Reshaping a minibinder for a DUF2489 protein

The starting design is a 76-residue minibinder that rests against its target through two helices and the loop between them. The target is a DUF2489 domain-containing protein from Chloroflexota, and the sequence here may be just one domain of it. All the structures and binding effects described are computed predictions, not measurements.

Target sequence: MTDHILKEIEKIGGWAEELIHKTQDMQQDDAQQVYAAAEELYHVWQTILNTEQLTPDEAIQAMKELRRPLNTISGFTHPHVVSQYENIPDDIQKLYQRIQSSSARLVNEMMDALGI

Starting design: SSEEDRVLTEEEVEKLLEKHRKLLADVIASKSGAFAVILGRAYRYLKHKLRNVKDEAAEELLKAYEKAIEEAEAAQ

This is the structural model for those sequences.
Amino acid sequence: MTDHILKEIEKIGGWAEELIHKTQDMQQDDAQQVYAAAEELYHVWQTILNTEQLTPDEAIQAMKELRRPLNTISGFTHPHVVSQYENIPDDIQKLYQRIQSSSARLVNEMMDALGI
Amino acid sequence: SSEEDRVLTEEEVEKLLEKHRKLLADVIASKSGAFAVILGRAYRYLKHKLRNVKDEAAEELLKAYEKAIEEAEAAQ
């Protein structure tokens, strides 16, 4: 059985990779930041999954470590950042929306999984 | 010169500043955990667009962004 949170992180990485291929300059740099953050998030979560039983304090600390890549993903794809670019094609807009929606769900799912 | 060196008109500058004043206020009001990232990225764009602009209001807005970013980073 494959962890659904890891699958969701992989989707974000895939959408960021599409953005890298479809954008240029500063917009492409944003997408590269998101892709690197998705890789970091995947590895941090995988380490948590390989850890047996976390204390409540360890769960809080784990969530702090997850927040950095989560904030990068949501920040660089945030509507306020994306709205700075003009004439974004619909397919690229949908990629930003998918990443934003998925990152918001991940926050809640990770907190639930950690019992915090 | 290239289009990247084009000087913004006074109207374009005013529209850019108005948009980014609202953006700054909205981001601060939302209290998002990603505030530092959002503000830092928006600031980098704004600073680039204003690189050839000599305008007191533009300088004040850039400083307001810098201050907000410093405060967001300090808050963890």
């Amino acid at each position: 059985m494959t962890d659904h949170i890891l699958k969701e992180i992989e989707k974000i990485g895939g959408w960021a990779e599409e953005l890298i291929h479809k954008t240029q300059d500063m917009q492409q740099d944003d997408a590269q930041q998101v892709y690197a953050a998705a890789e970091e998030l995947y590895h941090v979560w995988q380490t948590i999954l390989n850890t047996e039983q976390l204390t409540p304090d360890e769960a809080i600390q784990a969530m702090k470590e997850l927040r950095r890549p989560l904030n990068t993903i949501s920040g660089f794809t945030h509507p306020h950042v994306v709205s700075q670019y003009e004439n974004i094609p619909d397919d690229i807009q949908k990629l930003y929306q998918r990443i934003q929606s998925s990152s918001a769900r991940l926050v809640n799912e990770m907190m639930d999984a950690l019992g915090i | 010169s290239s289009e990247e060196d084009r000087v913004l008109t006074e109207e374009e500058v005013e529209k850019l500043l108005e948009k980014h004043r609202k953006l700054l206020a909205d981001v601060i009001a939302s209290k998002s955990g990603a505030f530092a990232v959002i503000l830092g990225r928006a600031y980098r764009y704004l600073k680039h667009k204003l690189r050839n602009v000599k305008d007191e209001a533009a300088e004040e807005l850039l400083k307001a962004y810098e201050k907000a970013i410093e405060e967001a980073e300090a808050a963890q």

On the binder's first helix, Lys19 and His20 hydrogen-bond to target Ser83 and Gln84, while Leu23 and Val27 lean on target His80. Binder Gly33 and Ala34 meet target Asn71. Along the second helix, Val37, Ile38, Arg41, Arg44 and Tyr45 cover a surface that includes the target's Gly75, Phe76, Val81 and Met26. Each trial alters the best design so far, called the baseline, and is compared with it.

Trial 1: What happens on changing binder Ala34 to Val, early in the second helix?

Prediction: The design ranks lower, and Ala34 stays. Alanine sits against target Asn71, whereas the valine version has no reliably modelled bound position. A branched side chain may be too bulky here, or less comfortable in a helix.

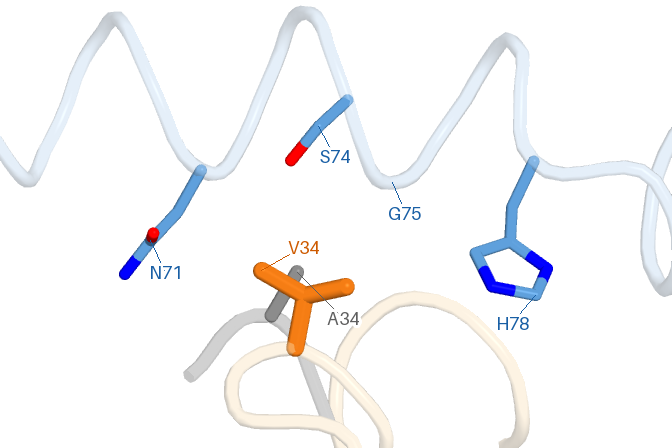
Ala34 to Val near target Asn71, Ser74, Gly75 and His78, with the old side chain in gray, the new one in orange and target residues in blue. Here and below, any dashes link polar atoms that lie close in one sampled model; only those that persist from model to model count as bonds in the text.

Trial 2: How does Lys19 to Tyr, on the binder's first helix, fare?

Prediction: It is predicted to impair binding and is dropped. The flexible lysine donates a hydrogen bond to the backbone of target Ser83. A rigid ring may be harder to accommodate, though the new complex is too uncertain to show this.

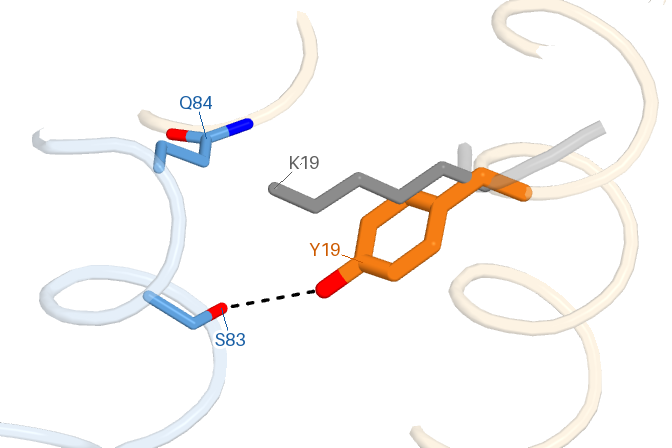
Lys19 to Tyr beside target Ser83 and Gln84.

Trial 3: What about Gly33 to Asn in the binder's loop?

Prediction: Predicted binding is about the same, so the baseline keeps glycine. Its backbone hydrogen bond to target Asn71 gives way to a glancing contact, which suggests that this bond is not decisive.

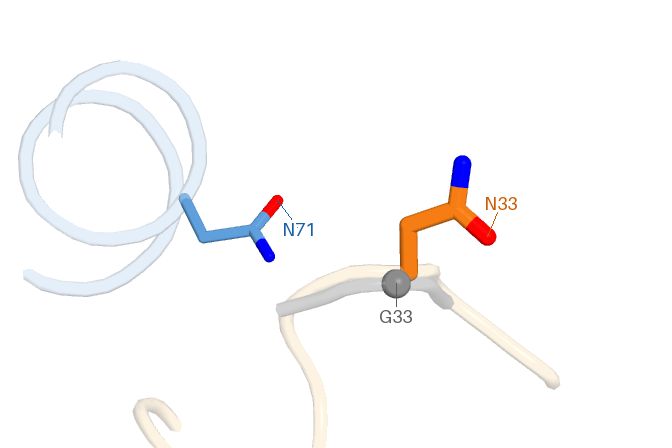
Gly33 to Asn next to target Asn71.

Trial 4: What comes of His20 to Lys on the binder's first helix?

Prediction: The variant is expected to be a weaker binder and is set aside. Histidine hydrogen-bonds to target Gln84, but with lysine no dependable arrangement emerges. Lysine can also donate hydrogen bonds, so the ring's shape or usual lack of charge may be what suits this spot.

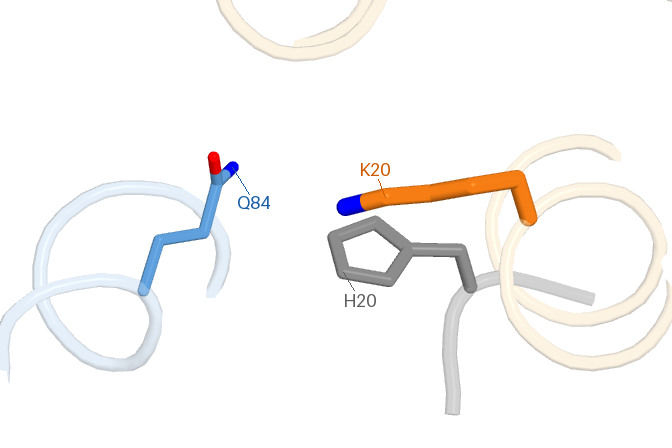
His20 to Lys alongside target Gln84.

Trial 5: How does the design respond to Ile38 to Asp on its second helix?

Prediction: It ranks far lower, and Ile38 remains. Isoleucine lies over target Gly75 and His78, where glycine's lack of a side chain lets a nonpolar group come close. The aspartate version cannot be placed with confidence, plausibly because covering a charge there is costly.

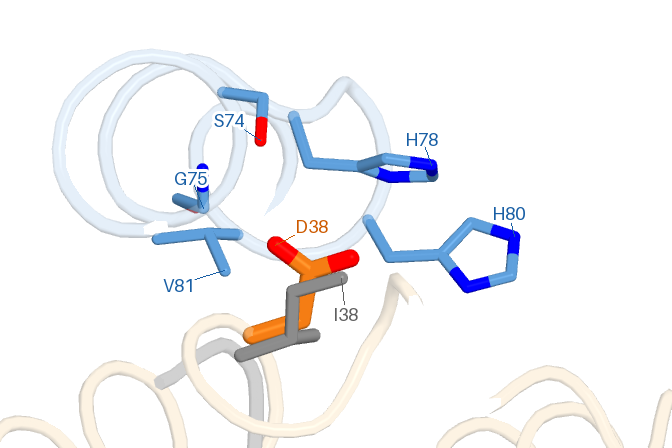
Ile38 to Asp among target Ser74, Gly75, His78, His80 and Val81.

Trial 6: What if Arg41 to Tyr and Tyr45 to Asp are made together on that helix?

Prediction: Predicted binding is much weaker, and neither change is kept. Arg41 touches target Met26, Phe76 and Val81, forms a salt bridge with Asp30 and hydrogen-bonds to Tyr85. Binder Tyr45 rests on target Met26 and Gln84, bonding to the latter's backbone. With both replaced, the binder finds no clear seat, and the loss cannot be assigned to either change alone.

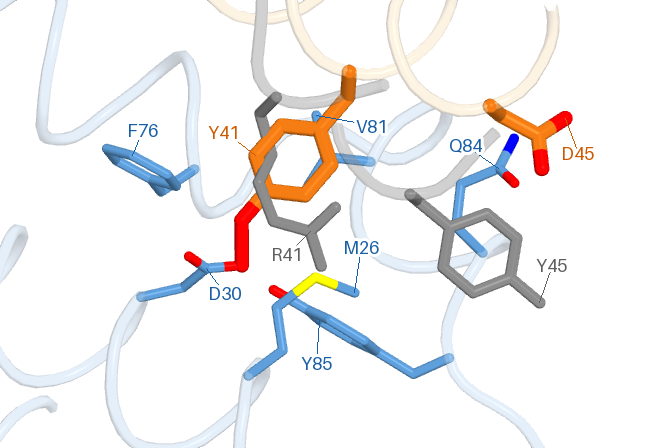
Arg41 to Tyr and Tyr45 to Asp with target Met26, Asp30, Phe76, Val81, Gln84 and Tyr85.

Trial 7: What follows from Asp26 to Ser on the binder's first helix, combined with Arg41 to Glu?

Prediction: The design is predicted to bind far more weakly, leaving the baseline as it is. Binder Asp26 only grazes target His80, while Arg41 pairs with target Asp30. Glutamate could turn that attraction into repulsion, but the new geometry is uncertain and the serine may contribute too.

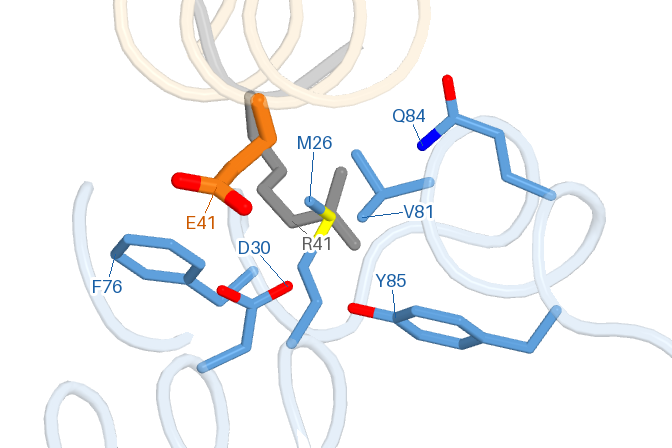
Arg41 to Glu with target Met26, Asp30, Phe76, Val81 and Tyr85.

Trial 8: What does Leu23 to Ile do on the binder's first helix?

Prediction: It is predicted to improve binding and enters the baseline. Both side chains press against target His80, so the contacts alone do not explain the gain. Isoleucine branches nearer the backbone and may fit the histidine ring more snugly.

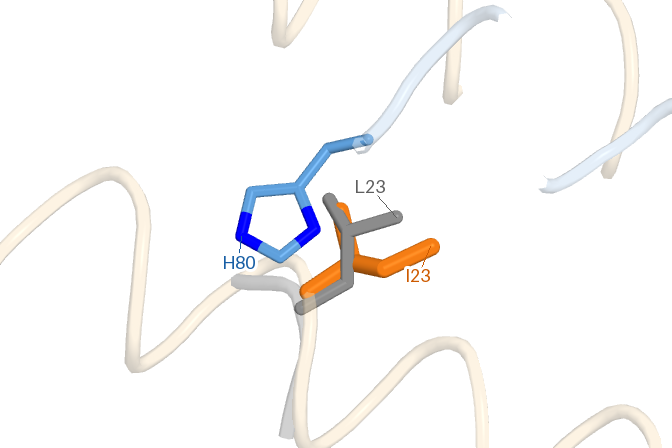
Leu23 to Ile beside target His80.

Trial 9: How do Ile38 to Val and Arg41 to Asn work together on the binder's second helix?

Prediction: The pair ranks lower and is not carried forward. Valine still meets target Gly75 and His78 and adds Val81. Asparagine stays against target Phe76 and Val81 and hydrogen-bonds to Asp30 and Gln84, while binder Arg44 takes up a salt bridge with Asp30. Binder Ala42 loses its backbone bond to target Gln84. These contacts offer no clear cause, though a polar amide may suit the nonpolar patch poorly, or valine may fill its space less well.

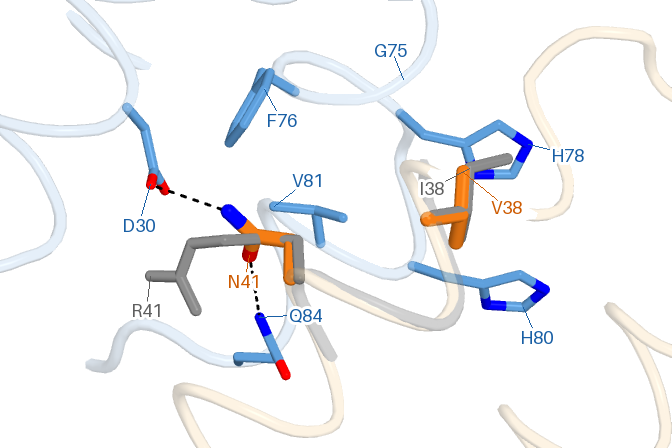
Ile38 to Val and Arg41 to Asn with target Asp30, Gly75, Phe76, His78, Val81 and Gln84.

Trial 10: What happens with binder Arg41 to Ala?

Prediction: The design is predicted to bind more tightly and becomes the baseline. Alanine retains contact with target Phe76 and Val81 but gives up Met26, the Asp30 salt bridge and the Tyr85 hydrogen bond. Binder Ala42 also loses its bond to target Gln84. In return, binder Lys19, Val37 and Ile38 gain packing against target Ser83, Thr72 and Val81, respectively. A small, helix-friendly residue may let its neighbors settle in, outweighing polar interactions that must compete with water.

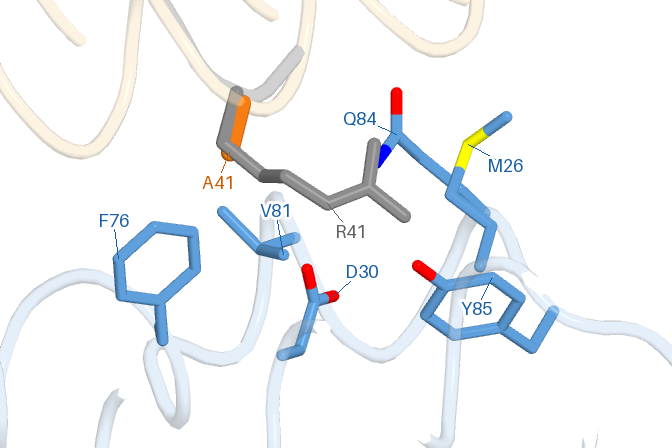
Arg41 to Ala with target Met26, Asp30, Phe76, Val81 and Tyr85.

Trial 11: What is the effect of Ala42 to Gly, next along the binder helix?

Prediction: It ranks about level with the baseline, which retains alanine. Either residue only brushes target Gln84. Binder His20 loses its bond to Gln84 and binder Tyr45 its contact with target Tyr85, apparently at little cost.

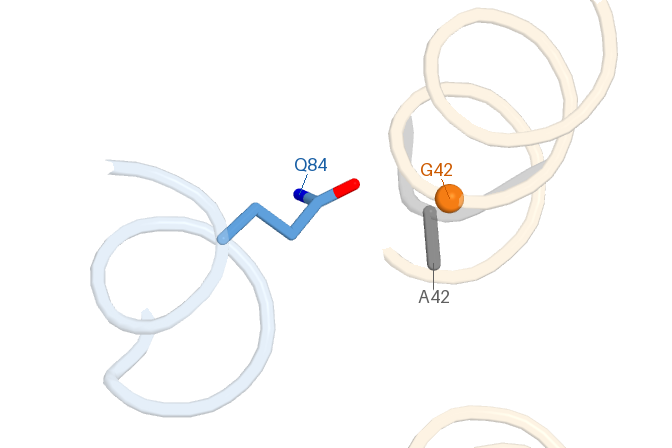
Ala42 to Gly near target Gln84.

Trial 12: What about Ala34 to His with Tyr45 to Gln, both on the binder's second helix?

Prediction: This is expected to be a much weaker binder, and both changes are discarded. Histidine keeps the contact with target Asn71 and adds a hydrogen bond to Ser74. Glutamine trades tyrosine's bond to the target Gln84 backbone for bonds to Tyr85 and the Val81 backbone, while binder Arg44 loses its own bond to Tyr85. The new contacts do not account for such a drop. Crowding at position 34 and loss of the ring at 45 are both possible causes.

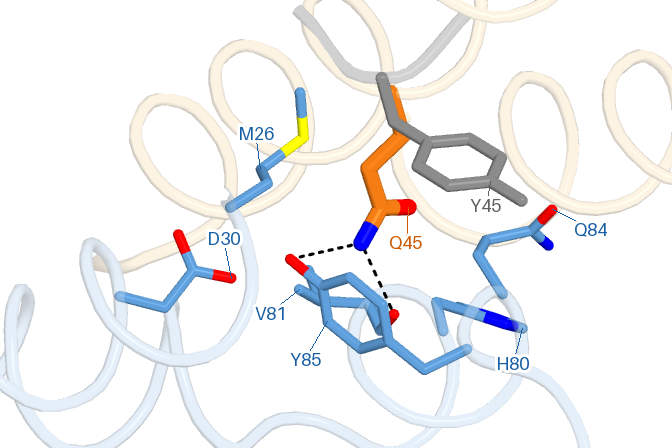
Tyr45 to Gln with target Met26, Val81, Gln84 and Tyr85.

Trial 13: How do Ser32 to Glu in the binder's loop and Phe35 to Arg on its second helix fare?

Prediction: The design ranks higher, and both changes join the baseline. Serine has no lasting contact with the target, whereas the longer glutamate reaches target His78 with a hydrogen bond. Neither residue at position 35 engages the target consistently. The new bond is a plausible explanation, but arginine could help indirectly, so the credit belongs to the pair.

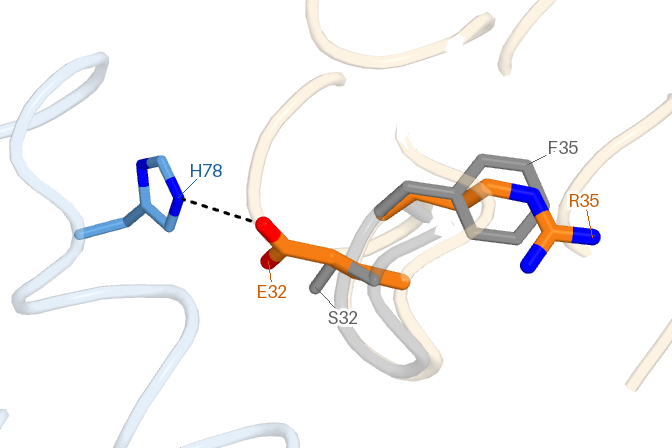
Ser32 to Glu and Phe35 to Arg with target His78.

Trial 14: What comes of Lys19 to Ala on the binder's first helix?

Prediction: Predicted binding is essentially unchanged, and lysine stays. Alanine gives up the bond to the target Ser83 backbone and makes no regular contact in its place. This suggests that the earlier tyrosine's penalty comes from its ring more than from the missing lysine.

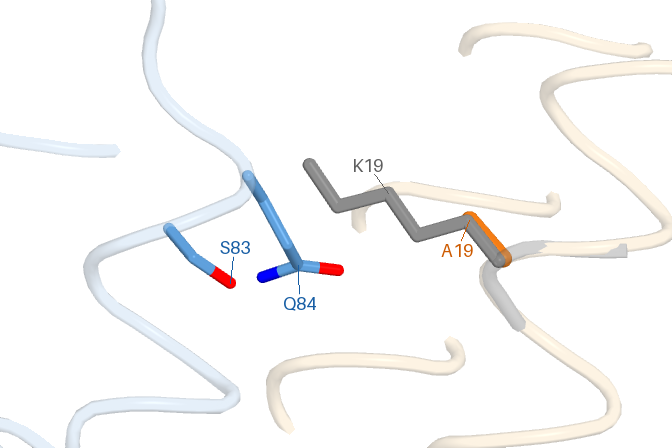
Lys19 to Ala beside target Ser83 and Gln84.

Trial 15: What does Val37 to Lys do on the binder's second helix?

Prediction: The change is predicted to impair binding, so valine remains. Valine nestles against target Thr72, Gly75 and Phe76. Lysine touches Asn71 and Thr72 instead, and binder Arg44 loses its bond to target Tyr85. A long, charged side chain seems a poor cover for the nonpolar surface at Gly75 and Phe76.

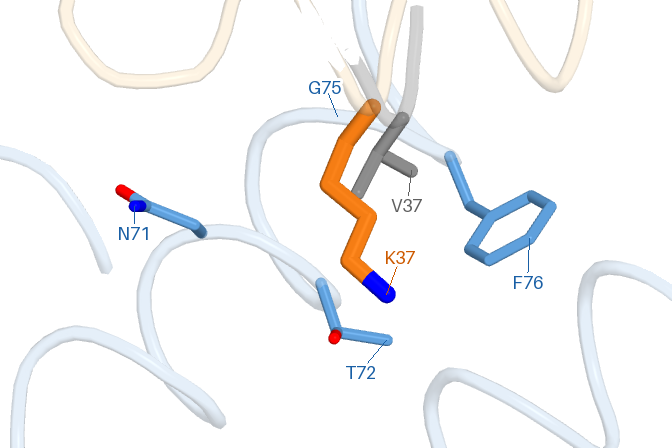
Val37 to Lys among target Asn71, Thr72, Gly75 and Phe76.

Trial 16: How does the binder respond to Tyr45 to Phe?

Prediction: It ranks about the same, and tyrosine is retained. Without the hydroxyl, the bond to the target Gln84 backbone disappears, but the ring still lies against Gln84 and Tyr85 and also meets Met26. Aromatic packing appears to matter more here than the hydrogen bond.

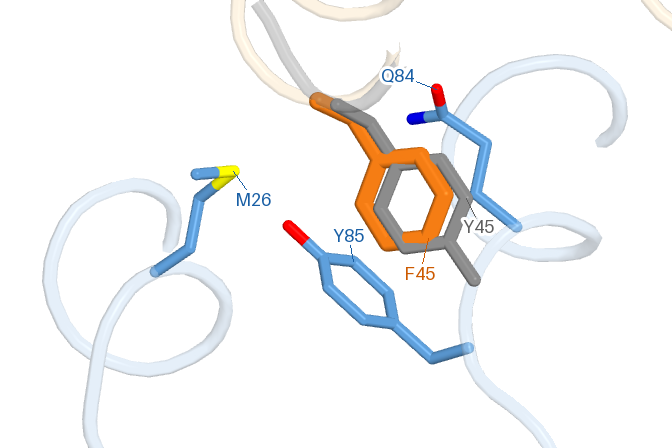
Tyr45 to Phe with target Met26, Gln84 and Tyr85.

Trial 17: What if Glu32 to Ala in the binder's loop accompanies Val37 to Ala on its second helix?

Prediction: Predicted binding is far weaker, and the baseline stands. Position 32 loses its bond to target His78, and Ala37 touches only target Asn71, leaving Thr72, Gly75 and Phe76. Binder Ile38 also loses target Val81, and binder Arg44 loses target Met26 and Tyr85. The whole helix may sit less well, though the two changes' shares cannot be separated.

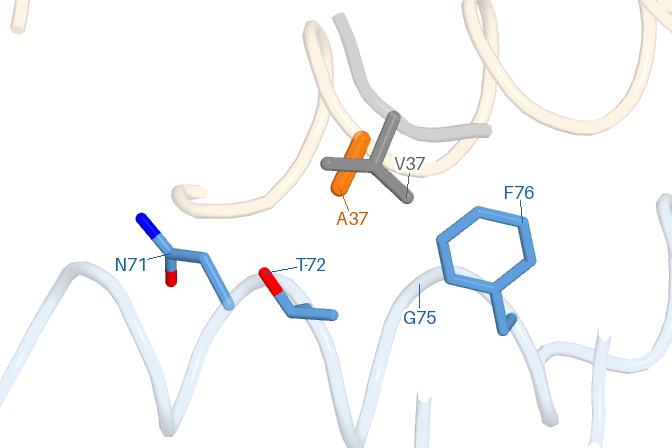
Val37 to Ala among target Asn71, Thr72, Gly75 and Phe76.

The best design overall comes from trial 13 and carries Leu23 to Ile, Ser32 to Glu, Phe35 to Arg and Arg41 to Ala. It ranks far higher than the start, and its interface is modelled with confidence.

Final design: SSEEDRVLTEEEVEKLLEKHRKILADVIASKEGARAVILGAAYRYLKHKLRNVKDEAAEELLKAYEKAIEEAEAAQ

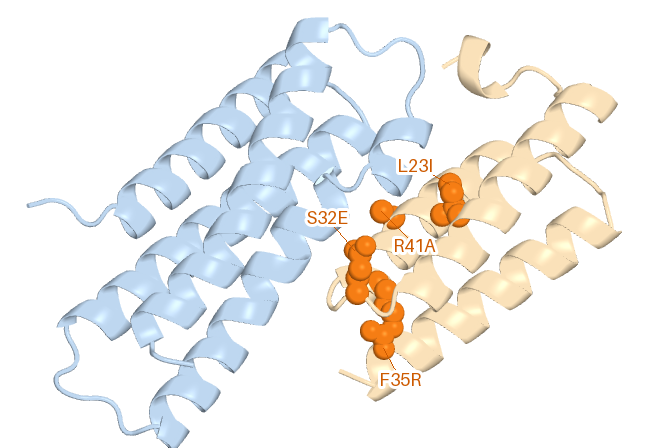
The whole final complex, with the target in pale blue, the binder in pale orange and the side chains that differ from the start as orange spheres.

Against this target, the predictions favor a compact, nonpolar center on the binder's second helix: Val37 over target Thr72, Gly75 and Phe76, Ile38 over Gly75, His78 and Val81, and a small alanine at 41 against Phe76 and Val81. They also favor alanine at 34 beside target Asn71, an aromatic ring at 45 against target Gln84 and Tyr85, and isoleucine at 23, which joins Val27 on target His80.

Around that center, the preferred design uses polar side chains: His20 for target Gln84, Glu32 (introduced with Arg35) for target His78, and Arg44, itself never varied, for target Asp30 and Tyr85. Alanine at 19, asparagine at 33 and glycine at 42 are tolerated. The predictions argue against aspartate at 38, lysine at 20 or 37, tyrosine at 19 and extra bulk at 34. Combined changes also counsel caution about shrinking position 37, placing tyrosine, glutamate or asparagine at 41, or giving up the ring at 45.